The target is a flavin reductase like domain-containing protein.

Target sequence: MSFDDFTALVDSPVYVVTASADGQRAGCLVGFAGQCSLQPERFVVWLSTANHTYLVARQATVLAVHLLPQDHSLAERFGARCGADADKFDGLDWTEGPEGTPLLTDAVARFTGQILDRFDGGDHIGFLLAPLTVDANGGTPLSLHQTLDITAGHPA

Starting binder sequence: SNLPFSDEEFDIIEDIWDAAEAGDYELAYEYYIELLESQLERKGELTERDIGQAEYVFVNILKQFQ

Here is the predicted structure of the unmutated complex.
């Protein structure tokens, strides 16, 4: 019995986290995230140190966190390997939020968060977020178990 | 905060990324060696965890482009 036997049973929403800093924008599929305080409201996302989005996010002050629709197109776009594609935002419906942070129009729901602190989790860095803005379009969010075939391009 | 890499070392990681993106995998490896050297100089020794974290970064960056 290994820890993988435990984690294989855990399901959660899958997220796209976006960031902008120094004229660069980035985003990636994220499986490690969750609310960690009710009062004050706090949320943590975990970004791999090997992911380009982390390299942009370490310079950022705001992140955007998106719940995805059941259609796998957003998860596939943000889960794809960088070497095989053009700009992930090209041809996508998105707008600029605080500090230029990309906001995905087709998300089920999204929030922007002020980065308060960072934590060493091992191969992922946790970003503690205080919510700034919240938008919801409605719908059932895509889950991690529904996307198990997409993770080849990014550690999650 | 107790992050696995210094700001200077994250700059080296960006160099690894840029080299791999350009298809220059020899240069990416040279930067990976520079990353290990920077950690050794800063910490005095490298633990199994330190080596594992640097290796994780290098291997997974290269996977993005291969």
């Amino acid at each position: 019995m290994s820890f993988d036997d435990f984690t294989a049973l855990v399901d959660s929403p899958v997220y796209v986290v976006t960031a902008s800093a120094d004229g660069q924008r980035a985003g990636c599929l994220v499986g490690f995230a969750g609310q960690c305080s009710l009062q004050p409201e706090r949320f943590v996302v975990w970004l791999s140190t090997a992911n380009h989005t982390y390299l942009v996010a370490r310079q950022a002050t705001v992140l955007a966190v998106h719940l995805l629709p059941q259609d796998h197109s957003l998860a596939e776009r943000f889960g794809a390997r960088c070497g095989a594609d053009a700009d992930k935002f090209d041809g996508l419906d998105w707008t600029e939020g605080p500090e230029g942070t990309p906001l995905l129009t087709d998300a089920v729901a999204r929030f922007t968060g002020q980065i308060l602190d960072r934590f060493d989790g091992g191969d992922h860095i946790g970003f503690l977020l205080a919510p700034l803005t919240v938008d919801a379009n409605g719908g059932t969010p895509l889950s991690l178990h529904q996307t198990l075939d997409i993770t080849a391009g990014h550690p999650a | 905060s107790n992050l696995p890499f210094s700001d200077e070392e994250f700059d080296i990681i960006e160099d690894i990324w840029d080299a791999a993106e350009a298809g220059d995998y020899e240069l990416a490896y040279e930067y990976y060696i520079e990353l290990l050297e920077s950690q050794l100089e800063r910490k005095g020794e490298l633990t199994e965890r330190d080596i594992g974290q640097a290796e994780y970064v290098f291997v997974n960056i290269l996977k993005q482009f291969q």

All structures and binding effects described here come from computed models of the complex, not from measurement.

The substitution Q39->V, in helix 2 of the binder, is predicted to strongly favor binding. Neither side chain holds a target contact, but binder L3, D7 and F10 gain contacts with target F119, R58 and T49, respectively. The effect appears indirect, perhaps through how the helices settle. This candidate becomes the current lead.

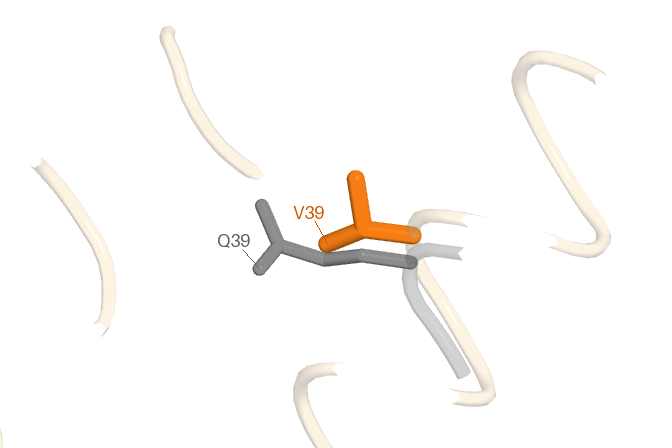
Q39->V, with the old side chain gray and the new one orange; target residues, blue in close-ups, are too distant to appear. In every panel, a dashed line is a polar contact in that particular model; the text counts only contacts that most of the models share.

F65->T, in helix 3, weakens the modelled interaction. The phenyl ring rests against target G83, which the smaller threonine does not engage. Binder W17 and N60 gain contacts, but L3, E14 and I61 each lose one, and F65 is retained.

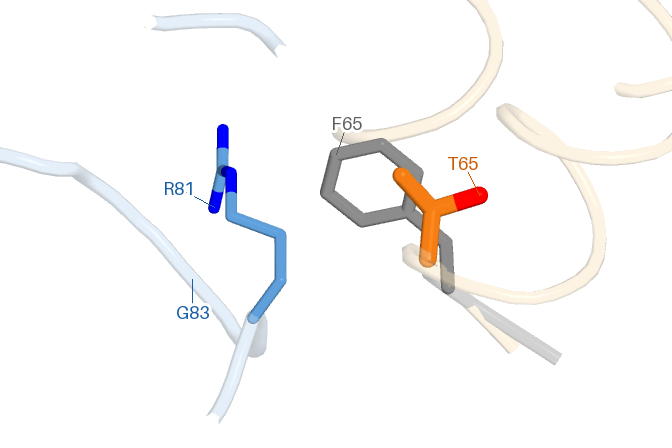
F65->T beside target R81 and G83.

Variant L3->Y, in the N-terminal loop, is predicted to be sharply affinity-lowering. Leucine nestles against target R118, F119 and I125, whereas the tyrosine candidate cannot be placed reliably. The patch may not accommodate a larger, hydroxyl-bearing ring.

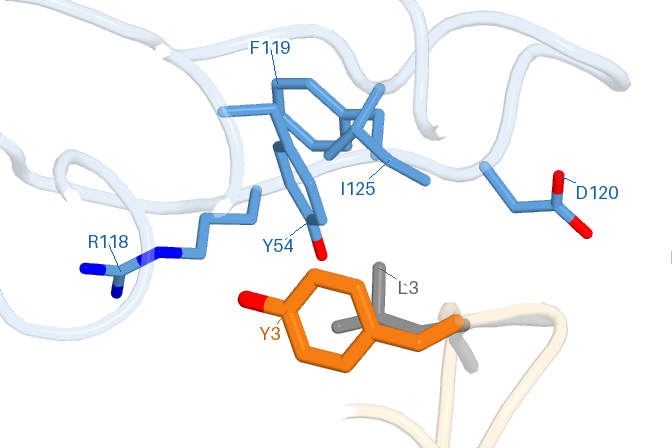
L3->Y among target Y54, R118, F119, D120 and I125.

For Q53->H/I61->R, expected affinity is far below that of the current lead. In helix 3 of the lead, Q53 hydrogen-bonds to the backbone of target G122 and I61 lies against target A50. The candidate has no dependable binding geometry, and the loss cannot be assigned to either substitution alone.

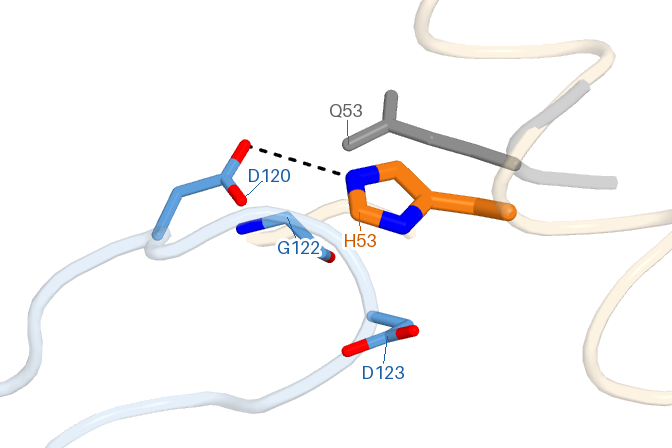
Q53->H near target D120, G122 and D123.

D11->S, in helix 1, disfavors binding in the model. The current lead's aspartate forms a salt bridge with target R58, which the short, neutral serine does not replace. The backbone hydrogen bond between binder D7 and that arginine also disappears.

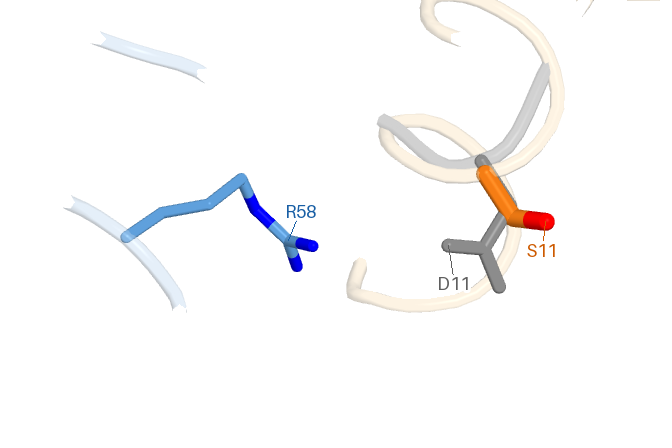
D11->S beside target R58.

D11->Q weakens the predicted interaction too. Glutamine is longer and still polar, yet makes no lasting contact with target R58. Binder E14 also loses its salt bridge to that residue, and a new contact between binder N60 and target P155 does not compensate.

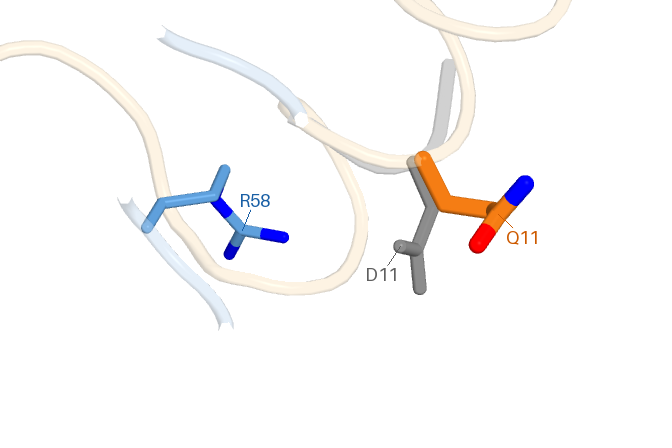
D11->Q beside target R58.

Variant R49->A, in helix 3, is computed to be affinity-lowering. Truncation removes the salt bridge to target D120 while other contacts persist, suggesting that this charge pair contributes directly.

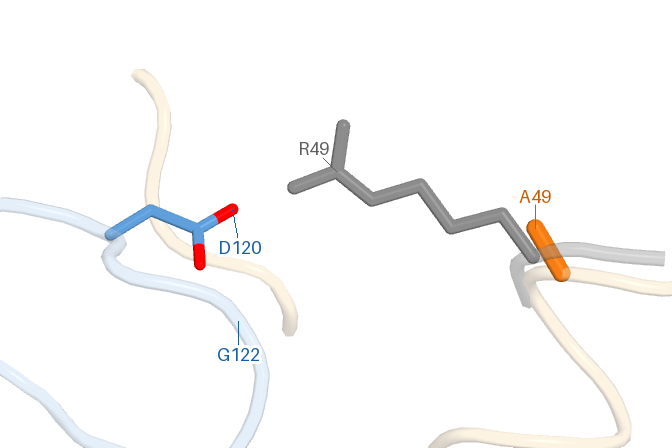
R49->A near target D120 and G122.

With E14->V, in helix 1, predicted affinity is lower than the current lead's. Valine preserves the packing against target L55 but cannot pair with target R58. Binder F10 also loses touch with target T49, so the cost may extend beyond the missing charge.

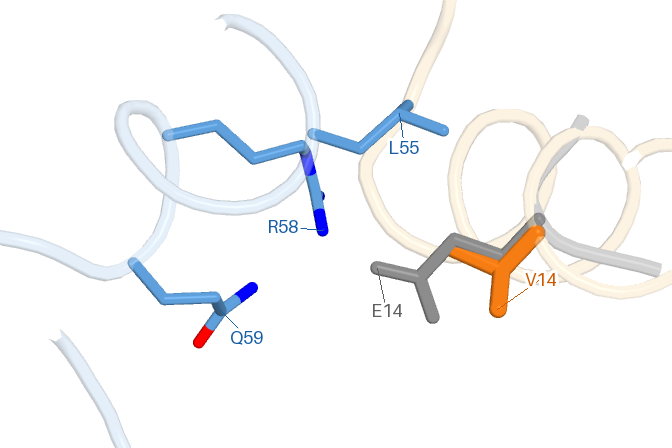
E14->V near target L55, R58 and Q59.

E14->I/Q64->E, spanning helices 1 and 3, is predicted to strongly disfavor binding. Isoleucine keeps neither of the glutamate's contacts with target L55 and R58. Binder E64 retains a hydrogen bond to the target C82 backbone and adds one to target H154. Contacts also shift around binder L3, F5, D7 and F10, and the two substitutions' effects cannot be separated.

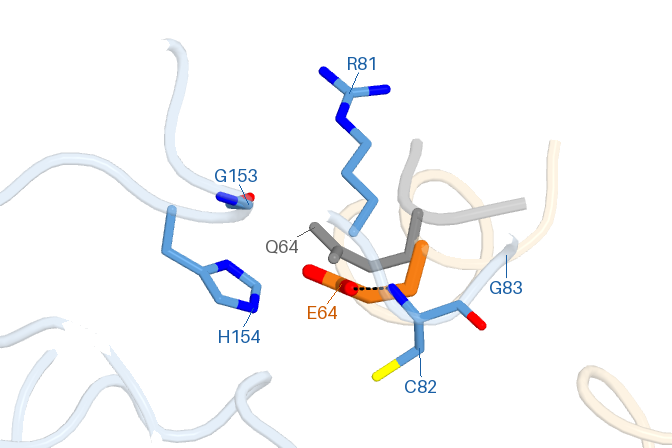
Q64->E with target R81, C82, G83, G153 and H154.

D11->N leaves the modelled interaction essentially unchanged and is not carried forward. The salt bridge to target R58 gives way to a glancing contact. Since serine and glutamine both fare worse, an aspartate-like size and shape may matter more here than charge.

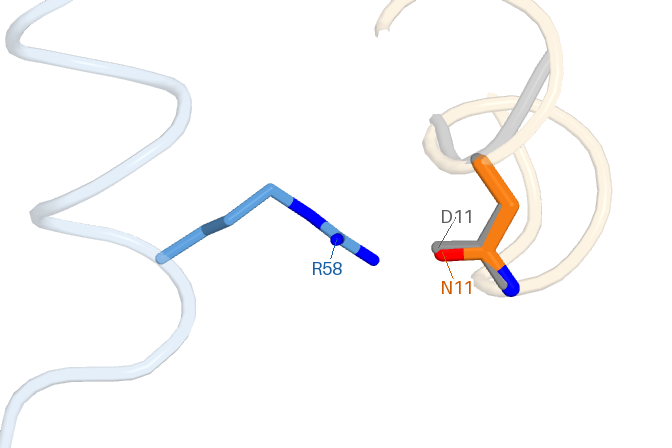
D11->N beside target R58.

Variant V57->H, in helix 3, is modelled as strongly affinity-lowering. Valine sits against target T49, and with histidine the binder finds no convincing placement. A bulkier, polar ring plausibly crowds this contact.

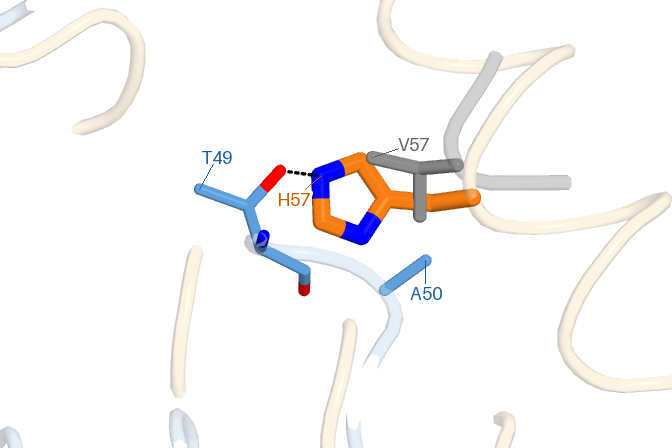
V57->H near target T49 and A50.

For S1->E/N2->D, computed affinity falls far below the current lead's. At the lead's N-terminus, S1 has no stable contact and N2 only grazes target D120. The candidate's placement is uncertain, so contacts offer little explanation, although the added negative charges might repel that aspartate.

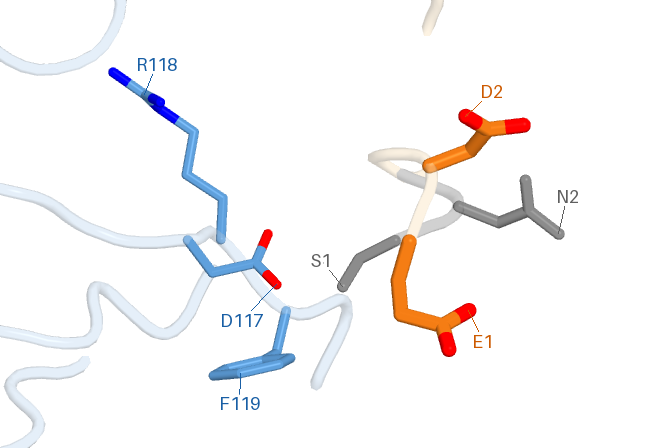
S1->E/N2->D overlaid on the earlier design's pose, with target D117, R118 and F119.

D18->N/Q53->L, in helices 1 and 3, favors predicted binding, and both substitutions enter the current lead. Leucine trades a hydrogen bond to the target G122 backbone for packing against target G122 and D123, while binder position 18 has no persistent contact before or after. The packing is a plausible cause, but neither substitution is tested alone. The gain comes despite loss of the salt bridge from binder E14 to target R58.

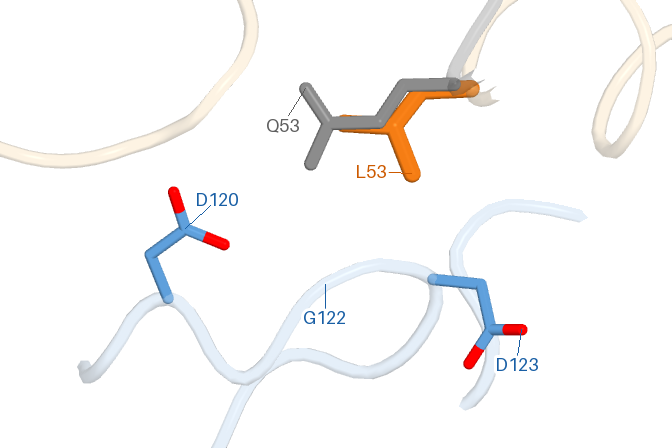
Q53->L near target D120, G122 and D123.

F10->I, in helix 1, greatly weakens the predicted interaction. Phenylalanine spans target T49, Y54 and R58, whereas the candidate docks differently, with isoleucine against target A130. The broad aromatic ring probably helps fix the binder at its site.

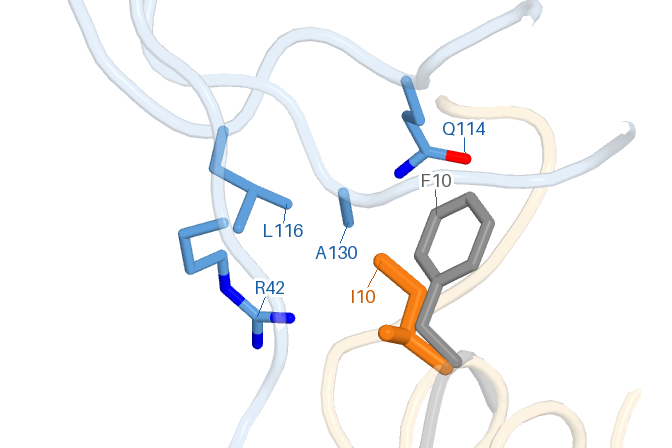
F10->I with the earlier binder overlaid on the candidate's pose, showing target R42, Q114, L116 and A130.

Variant R49->K is predicted to be affinity-lowering. Lysine keeps the salt bridge to target D120, so the contacts do not explain the decline. Taken with the alanine result, it suggests that arginine's forked guanidinium group pairs particularly well with this carboxylate.

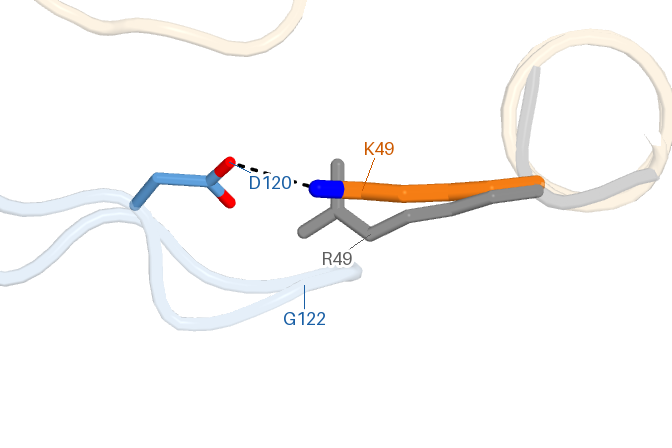
R49->K near target D120 and G122.

With W17->N, in helix 1, expected affinity is lower than the current lead's. Tryptophan covers target H52 and L55, while asparagine reaches only L55. The lost aromatic surface seems to outweigh an added contact between binder N60 and target P155.

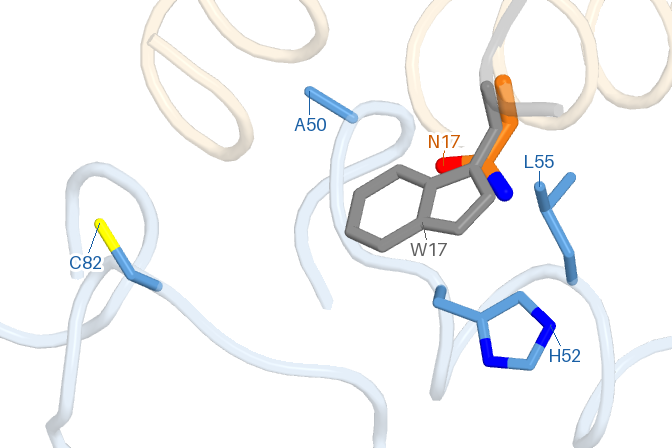
W17->N among target A50, H52, L55 and C82.

I16->M, also in helix 1, favors binding in the model and joins the current lead. Neither residue engages the target steadily, so contacts leave the gain unexplained. The flexible methionine may adjust packing within the binder.

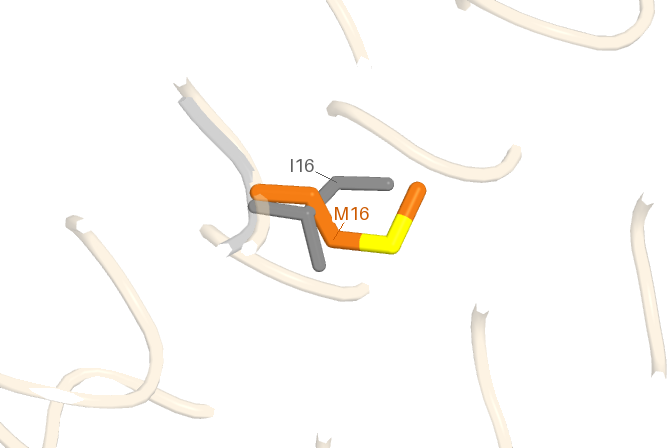
I16->M, with no target residue near enough to be drawn.

W17->Q severely weakens the computed interaction. The indole that lies against target H52 and L55 is removed, and no reliable complex emerges. Both amide replacements thus point to a need for a large aromatic side chain, though why glutamine is so disruptive is unclear.

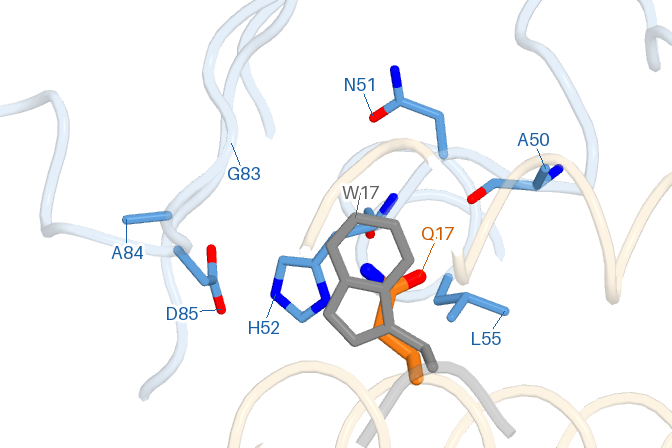
W17->Q with nearby target residues, including H52, L55, G83 and A84.

The best design overall carries I16->M/D18->N/Q39->V/Q53->L. It is predicted to bind far better than the starting binder, and its interface is modelled with confidence.

Final binder sequence: SNLPFSDEEFDIIEDMWNAAEAGDYELAYEYYIELLESVLERKGELTERDIGLAEYVFVNILKQFQ

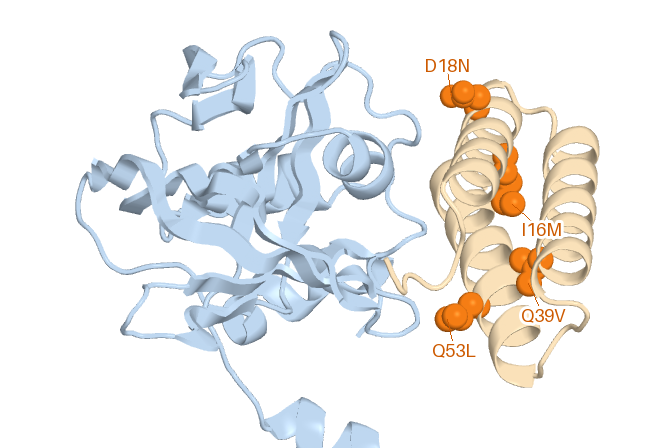
The final complex, with the target pale blue, the binder pale orange and side chains that differ from the start as orange spheres.

The predictions favor a binder that combines closely fitted nonpolar side chains with charge pairing. In helix 1, aromatic F10 covers target T49, Y54 and R58, aromatic W17 covers target H52 and L55, and I13 adds packing against target L55. In the N-terminal loop, L3 and P4 meet the target strands around R118 and I125. Helix 3 supplies aliphatic L53 against target G122 and D123, V57 and I61 against target T49 and A50, and aromatic F65 against target G83 and A84. Binder Y56, never varied, hydrogen-bonds to target S48.

Among polar residues, the models prefer arginine at binder position 49, opposite target D120, and aspartate or asparagine at position 11, which joins binder D7 at target R58. Away from the interface, they favor binder V39 and M16, with N18 supported only alongside L53. They disfavor shrinking the binder's aromatics at 10, 17 and 65, placing polar rings at 3 or 57, replacing E14 with valine, combining H53 with R61, and making both N-terminal residues acidic.